The target is a bacterial 2Fe-2S ferredoxin, a small iron-sulfur protein. The site is a mostly helical surface with an adjoining strand and loop, and the binder is a nanobody, numbered sequentially along its chain. All structures and binding effects here were calculated, and would need testing at the bench.

Target sequence: MAEFKHVFVCVQDRPPGHPQGSCAQRGSREVFQAFMEKIQTDPQLFMTTVITPTGCMNACMMGPVVVVYPDGVWYGQVKPEDVDEIVEKHLKGGEPVERLVISKGKPPGMF

Starting nanobody, the initial baseline: QVQLVESGGGLVQPGRSLRLSCAASGYISHYYSMAWYRQAPGKQRELVASIDFFGTAKYADSVKGRFTISRDNGKNTVYLQMNSLKPEDTAVYYCNVLYTGYWGQGTQVTVSS

Predicted complex (target, then binder):
């Protein structure tokens, strides 16, 4: 039985010029839809993976932000073209994509 | 279980309009991309339109400009507005959770004089 994973994708959208910007301005809706396409095209993932769009998770300046639980892996600057690698290596293979990791075990910036 | 129920089909004259609805029930995530397919007698099922969670739609070339897919995430309902109907649009129309094996039973659309 494959282990369940919950993938949170920040899709916070803010007006142009906002000091923090937003994940949506950095392309996070396309990231979200790329995850959804992977889930909907792979029956095993469809049964074991939940993708949830979220508002700001306090990391939009490093966005697009993606968090994978229960692993506690936070990804930043995620592009739609990174999604296949995250799915194959991390969601299916259990190995975080280290080049994109901004935090493990806790939210970025927390001590 | 996901259950999809289509409605709104019927017999109409060429040039007229119909609006199809697909009501989803059960354990369904309204975040899924949804689709309308159609199957004419003797033909393979073909994708007509799809829509993602944010409302971004894609269309088969044969229906662009005539059909509009939309969704109401609060009602878990997907619509297909079919304008300027042609006899070639005659088919059973199916609602689908895009790329998955979750299908409705279909609703017949017949465009005929």
């Amino acid at each position: 039985m494959a282990e369940f994973k919950h993938v949170f994708v920040c899709v916070q959208d803010r007006p142009p010029g906002h000091p923090q910007g937003s994940c949506a301005q950095r392309g996070s809706r396309e990231v979200f839809q790329a995850f959804m396409e992977k889930i909907q095209t792979d029956p095993q993932l469809f049964m074991t993976t939940v993708i949830t769009p979220t508002g700001c998770m306090n990391a939009c300046m490093m966005g697009p932000v993606v968090v994978v639980y229960p692993d506690g892996v936070w990804y930043g600057q995620v592009k739609p073209e990174d999604v296949d690698e995250i799915v194959e290596k991390h969601l299916k293979g259990g190995e975080p994509v280290e080049r994109l990791v901004i935090s493990k075990g806790k939210p970025p910036g927390m001590f | 279980q996901v259950q999809l129920v289509e409605s709104g089909g019927g017999l109409v004259q060429p040039g007229r309009s119909l609006r199809l609805s697909c009501a989803a029930s059960g354990y369904i995530s309204h975040y899924y991309s949804m689709a309308w397919y159609r199957q004419a007698p003797g033909k393979q099922r073909e994708l007509v339109a799809s829509i993602d969670f944010f409302g971004t739609a894609k269309y088969a070339d044969s229906v662009k400009g005539r059909f509009t897919i939309s969704r109401d995430n609060g009602k878990n309902t997907v619509y297909l507005q079919m304008n300027s109907l042609k006899p070639e649009d005659t088919a059973v129309y199916y609602c689908n959770v895009l790329y998955t094996g979750y299908w409705g039973q279909g609703t017949q659309v017949t465009v005929s004089s």

The first mutant was Leu98Ala in CDR3, where the leucine's backbone hydrogen-bonded to target Gln40. It was predicted to be strongly deleterious, and no reliable binding mode emerged. Alanine keeps that backbone, so the contact alone does not explain this; the leucine side chain may have supported the loop.

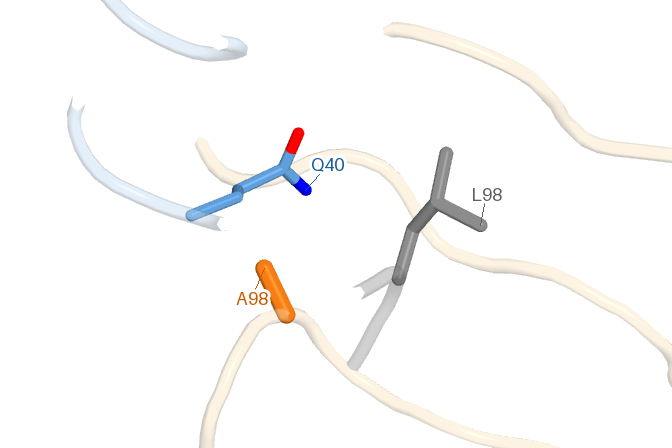
Leu98Ala near target Gln40, with the old side chain in gray, the new one in orange and target residues in blue. Dashes in these pictures mark polar contacts in a single prediction; a bond that most other predictions lack is treated as absent in the text.

Tyr32Gln/Leu98Val changed the same leucine along with a CDR1 tyrosine that lay against target Met36, Gln40 and Phe46. This was a much poorer predicted binder, with no dependable placement. Glutamine is a polar partner for a largely greasy patch, but either change could have been responsible.

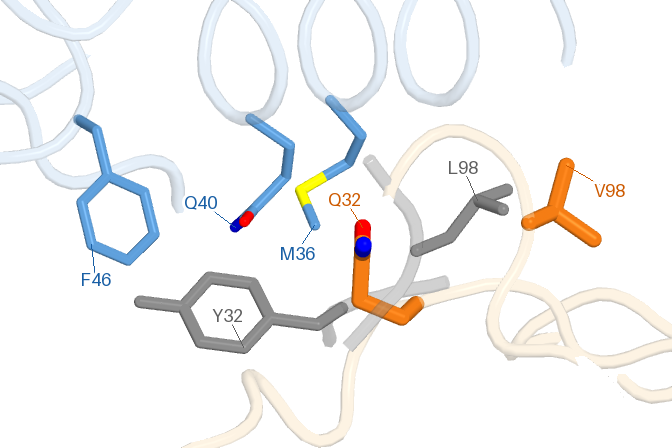
Tyr32Gln/Leu98Val with target Met36, Gln40 and Phe46.

Ser33Pro replaced a CDR1 serine that hydrogen-bonded to target Gln33 and, through its backbone, to Gln40. The change was predicted to impair binding and left the complex uncertain. Proline has neither a hydroxyl nor a backbone NH, so it probably could not maintain that network.

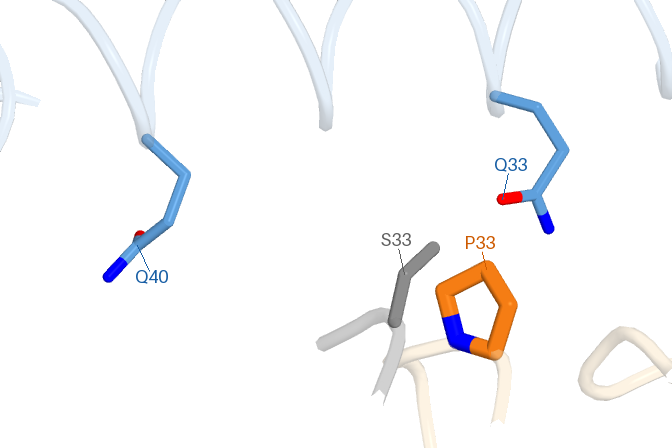
Ser33Pro beside target Gln33 and Gln40.

Ser33Asn put an amide in place of that same hydrogen-bonding serine. It was predicted to strengthen binding and became the baseline. Both bonds remained, while binder Ile28 gained contact with target Val50 and binder Tyr99 left Gln40. The short amide may have suited target Gln33 better, though the bond pattern was unchanged.

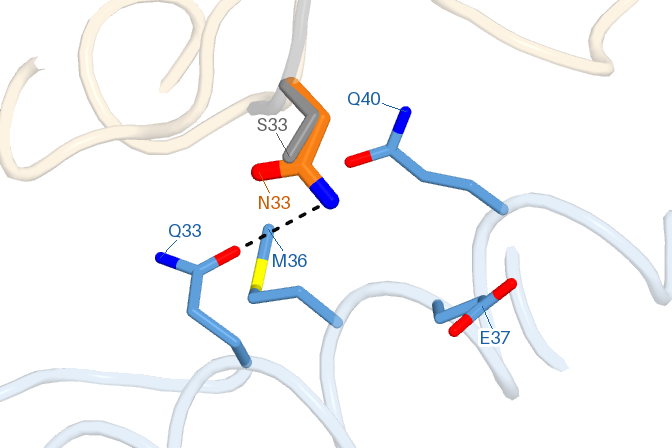
Ser33Asn among target Gln33, Met36, Glu37 and Gln40.

In CDR2, Phe53Lys exchanged a ring resting on target Phe32 and Pro53 for a long, charged side chain. Binding was predicted to weaken sharply, and no convincing complex formed. A charge was probably costly against these nonpolar residues.

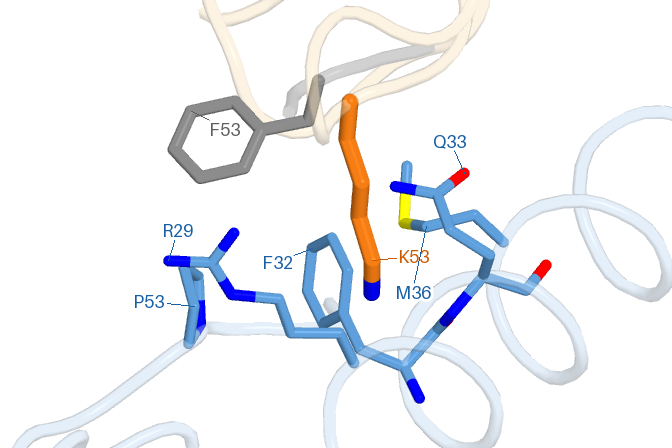
Phe53Lys laid onto the baseline pose, with target Arg29, Phe32, Gln33, Met36 and Pro53.

Asn33Gln added one methylene to the side chain bonded to target Gln33. It was a poorer predicted binder. The backbone bond to Gln40 survived, but the bond to target Gln33 and the Ile28 contact with Val50 disappeared. Binder Tyr31 picked up target Phe32 and Met36, and binder Tyr99 bonded to Glu37, apparently without compensating. The longer amide may have overshot its partner.

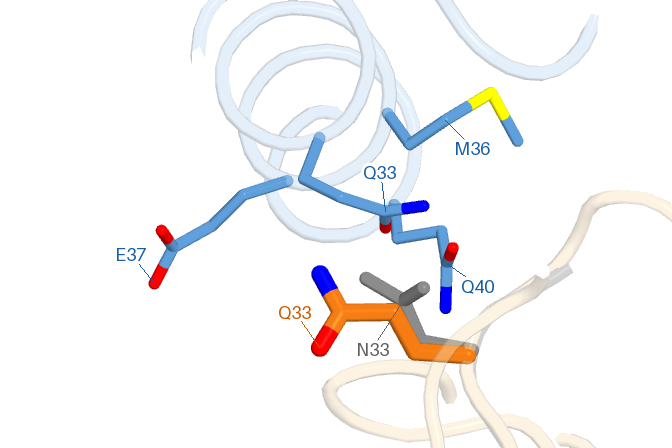
Asn33Gln with target Gln33, Met36, Glu37 and Gln40.

Asn33Ser/Leu98Tyr altered two residues whose backbones bonded to target Gln40, restoring the serine and enlarging the leucine. The pair was predicted to be very harmful, and its position on the target was unresolved. Since serine had been workable in the starting design, the tyrosine was the likelier cause.

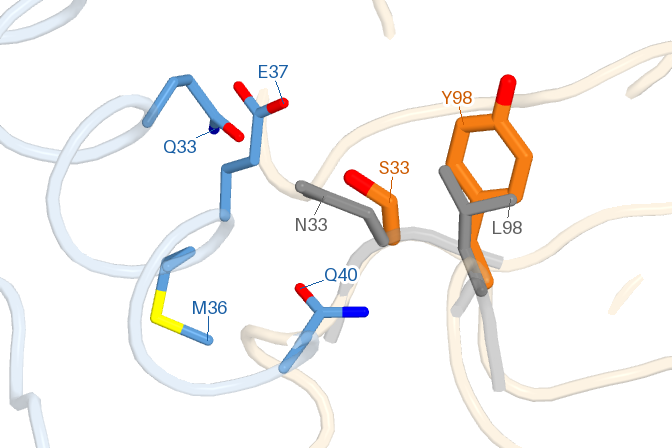
Asn33Ser/Leu98Tyr near target Gln33, Met36, Glu37 and Gln40.

Val97Tyr/Tyr102Val swapped side chains in CDR3, where the valine grazed target Gln40 and the tyrosine leaned on Phe46. It was predicted to impair binding severely and gave no trustworthy complex. Crowding at 97, loss of the ring at 102, or both could account for that.

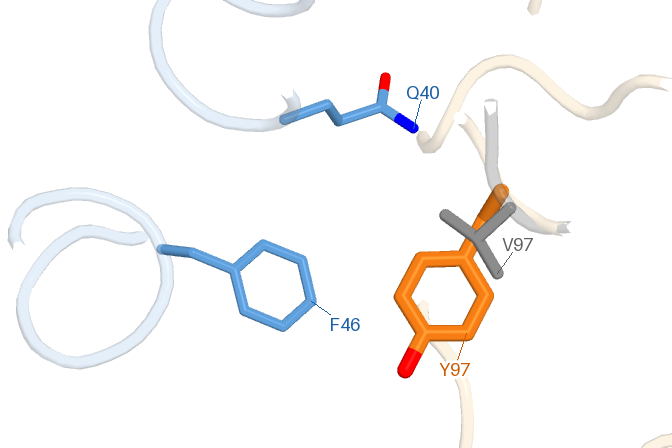
The Val97Tyr change beside target Gln40 and Phe46.

Ile28Gly/Phe53Ala trimmed the CDR1 isoleucine touching target Val50 and the CDR2 ring on target Phe32 and Pro53. The combination was predicted to be beneficial and was carried forward, with Asn33, as the baseline. Gly28 only brushed Val50 and Ala53 kept just Phe32, but binder Val2 now met Phe46 and Val97 settled against Gln40. Less bulk may have let the nanobody seat differently, although neither change was tested alone.

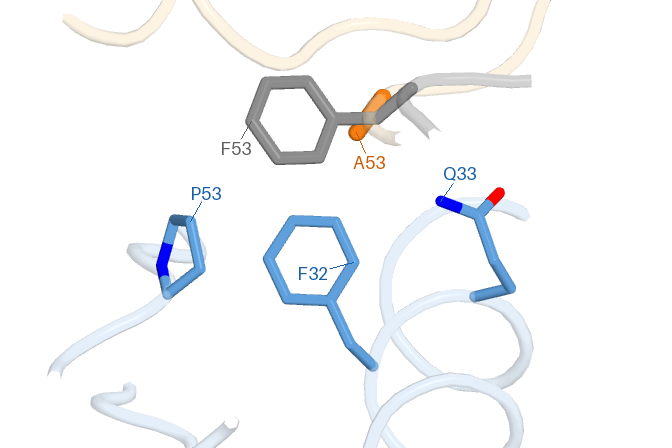
The Phe53Ala change with target Phe32, Gln33 and Pro53.

Phe54Leu changed the CDR2 ring that spanned target Val11, Arg29, Phe32 and Gln33. The prediction was for much weaker binding. Leucine reached only Arg29 and Phe32. Binder Asn33 gained packing on Gln40 but lost its bond to target Gln33, and Val97 slipped off Gln40. This patch seemed to need a broad, flat side chain.

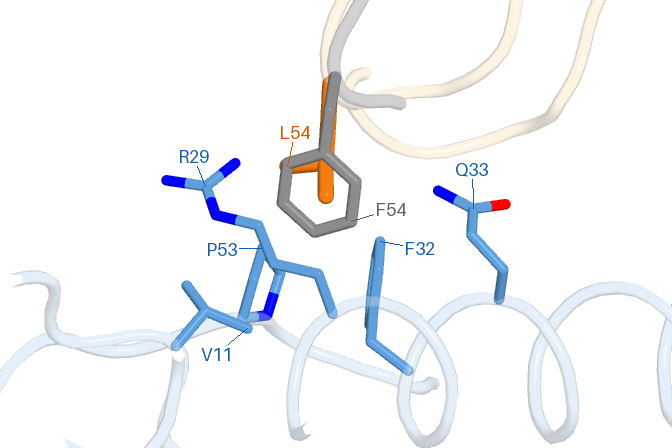
Phe54Leu among target Val11, Arg29, Phe32, Gln33 and Pro53.

Asn33His/Tyr102Pro replaced the asparagine bonded to target Gln33 and Gln40 and the tyrosine on Phe46. It was predicted to be highly deleterious, with no credible binding mode. Histidine might have been too bulky, or proline might have distorted CDR3; the two could not be separated.

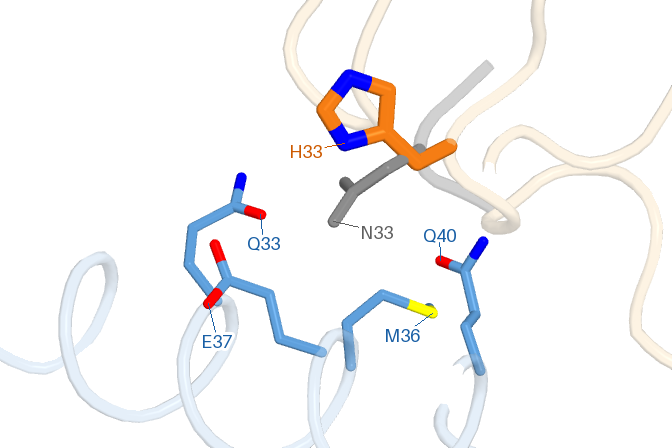
The Asn33His change near target Gln33, Met36, Glu37 and Gln40.

Asp52Val made a CDR2 residue lying against target Gln33 nonpolar, and was predicted to weaken binding. Valine still touched that glutamine, but binder Asn33 lost its bond to it, while Tyr31 and Tyr99 gained packing on target Phe32 and Glu37, respectively. The aspartate may have helped orient the nearby polar groups.

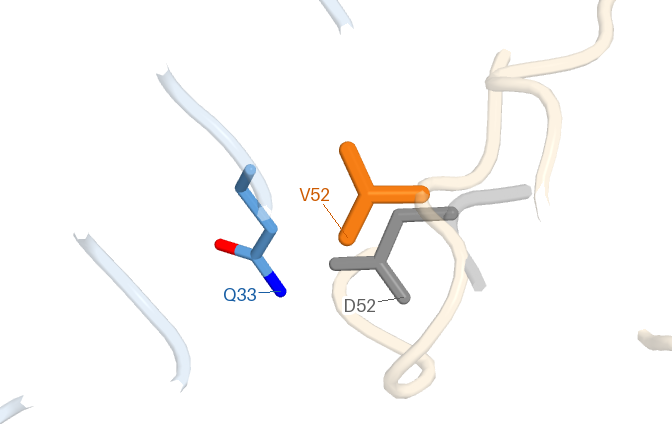
Asp52Val beside target Gln33.

Asp52Thr/Phe54Leu changed two residues bordering target Gln33, the ring also covering Val11, Arg29 and Phe32. The result was a far poorer predicted binder. Threonine stayed against target Gln33, but leucine again held only Arg29 and Phe32, and the Asn33 side-chain bond vanished. Phe54Leu alone had done similar damage, so threonine's own effect was unclear.

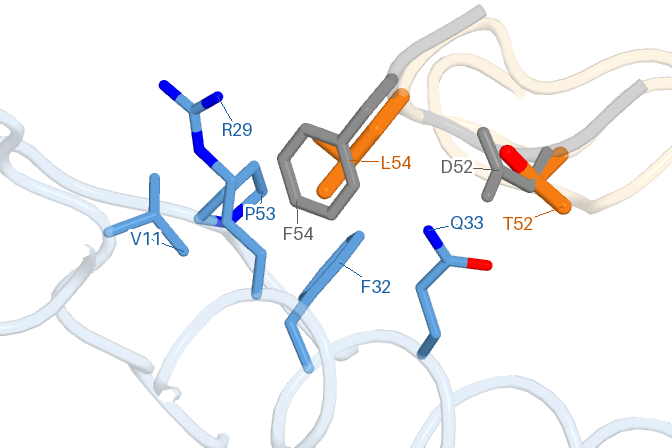
Asp52Thr/Phe54Leu with target Val11, Arg29, Phe32, Gln33 and Pro53.

Tyr32Phe removed the hydroxyl from the binder ring on target Met36, Gln40 and Phe46. This was predicted to be neutral, and the baseline stood. The ring kept Met36 and Phe46 while giving up Gln40, suggesting that nonpolar packing was its main job.

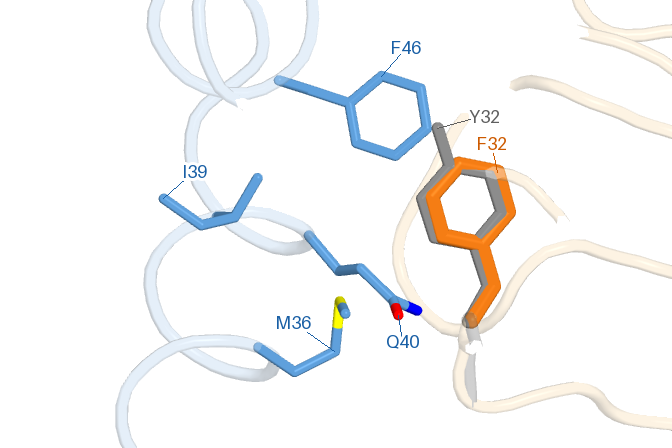
Tyr32Phe against target Met36, Ile39, Gln40 and Phe46.

Tyr31Ala/Leu98Asp removed a CDR1 ring touching target Pro53 and placed a charge at the position backbone-bonded to Gln40. It was predicted to be severely harmful, and the model found no settled pose. Every mutant replacing Leu98 had fared similarly, so the result said little about Tyr31.

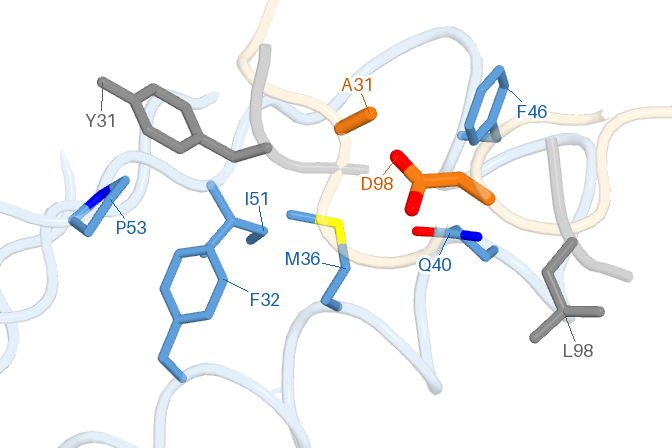
Tyr31Ala/Leu98Asp overlaid on the baseline pose, with target Phe32, Met36, Gln40, Phe46, Ile51 and Pro53.

Ala53Asn put an amide where the binder's methyl group touched target Phe32. It was predicted to impair binding. Asparagine retained that contact and added a backbone bond to target Gln33, but binder Val97 lost its packing on Gln40. As with lysine, polarity may have been unwelcome here.

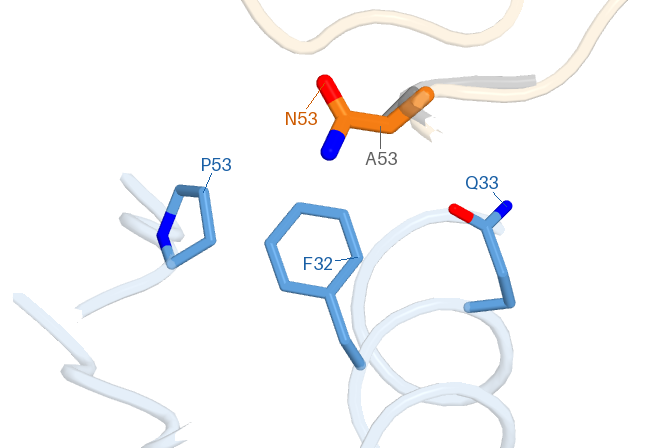
Ala53Asn near target Phe32, Gln33 and Pro53.

Tyr32Leu/Tyr102Phe changed the tyrosine on target Met36, Gln40 and Phe46 and the other tyrosine on Phe46. Together they were predicted to be harmless but no better, so neither was kept. Both new residues preserved those contacts, although binder Thr100 lost Phe46. Hydrophobic bulk apparently sufficed without either hydroxyl.

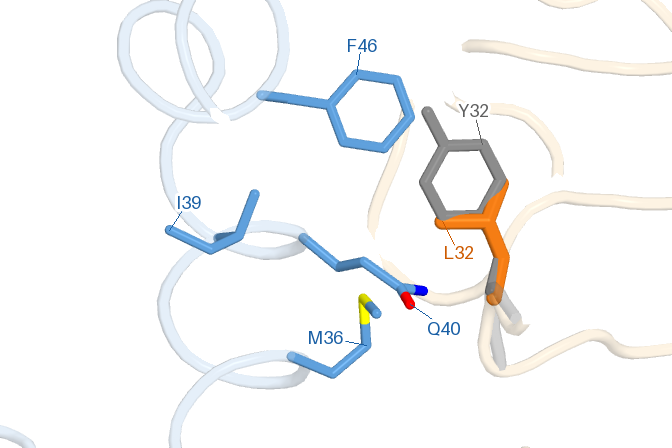
The Tyr32Leu change with target Met36, Ile39, Gln40 and Phe46.

The best design overall was Ile28Gly/Ser33Asn/Phe53Ala, a much better predicted binder than the start, with an interface modelled at moderate confidence.

Final sequence: QVQLVESGGGLVQPGRSLRLSCAASGYGSHYYNMAWYRQAPGKQRELVASIDAFGTAKYADSVKGRFTISRDNGKNTVYLQMNSLKPEDTAVYYCNVLYTGYWGQGTQVTVSS

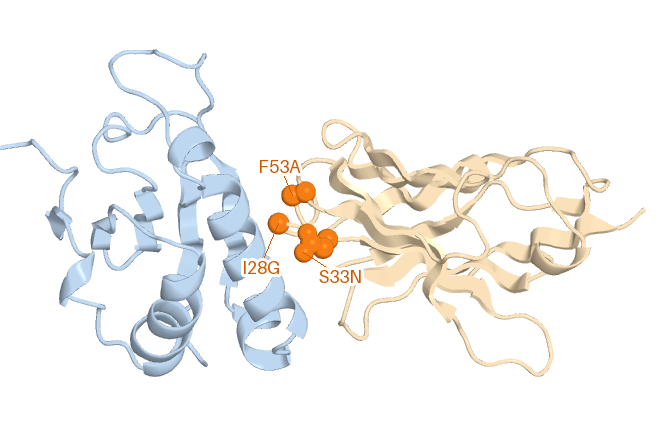
The final complex, with the target in pale blue, the binder in pale orange and side chains differing from the start as orange spheres.

For this target, the predictions favored nonpolar packing around a small hydrogen-bond network. Binder position 54 did best with phenylalanine across target Val11, Arg29, Phe32 and Gln33. Position 33 favored asparagine, bonding to target Gln33 and Gln40, with Asp52 alongside. Leu98 was worth keeping, even though its hydrogen bond to Gln40 came from the backbone.

Around target Met36 and Phe46, binder position 32 accepted tyrosine, phenylalanine or leucine, and 102 accepted either aromatic, with Val2, Val97 and Thr100 completing the packing. Small residues at 28 and 53 were favored as a pair. The predictions argued against charged or polar side chains at 53, proline or glutamine at 33, valine at 52, leucine at 54, and every replacement tried for Leu98.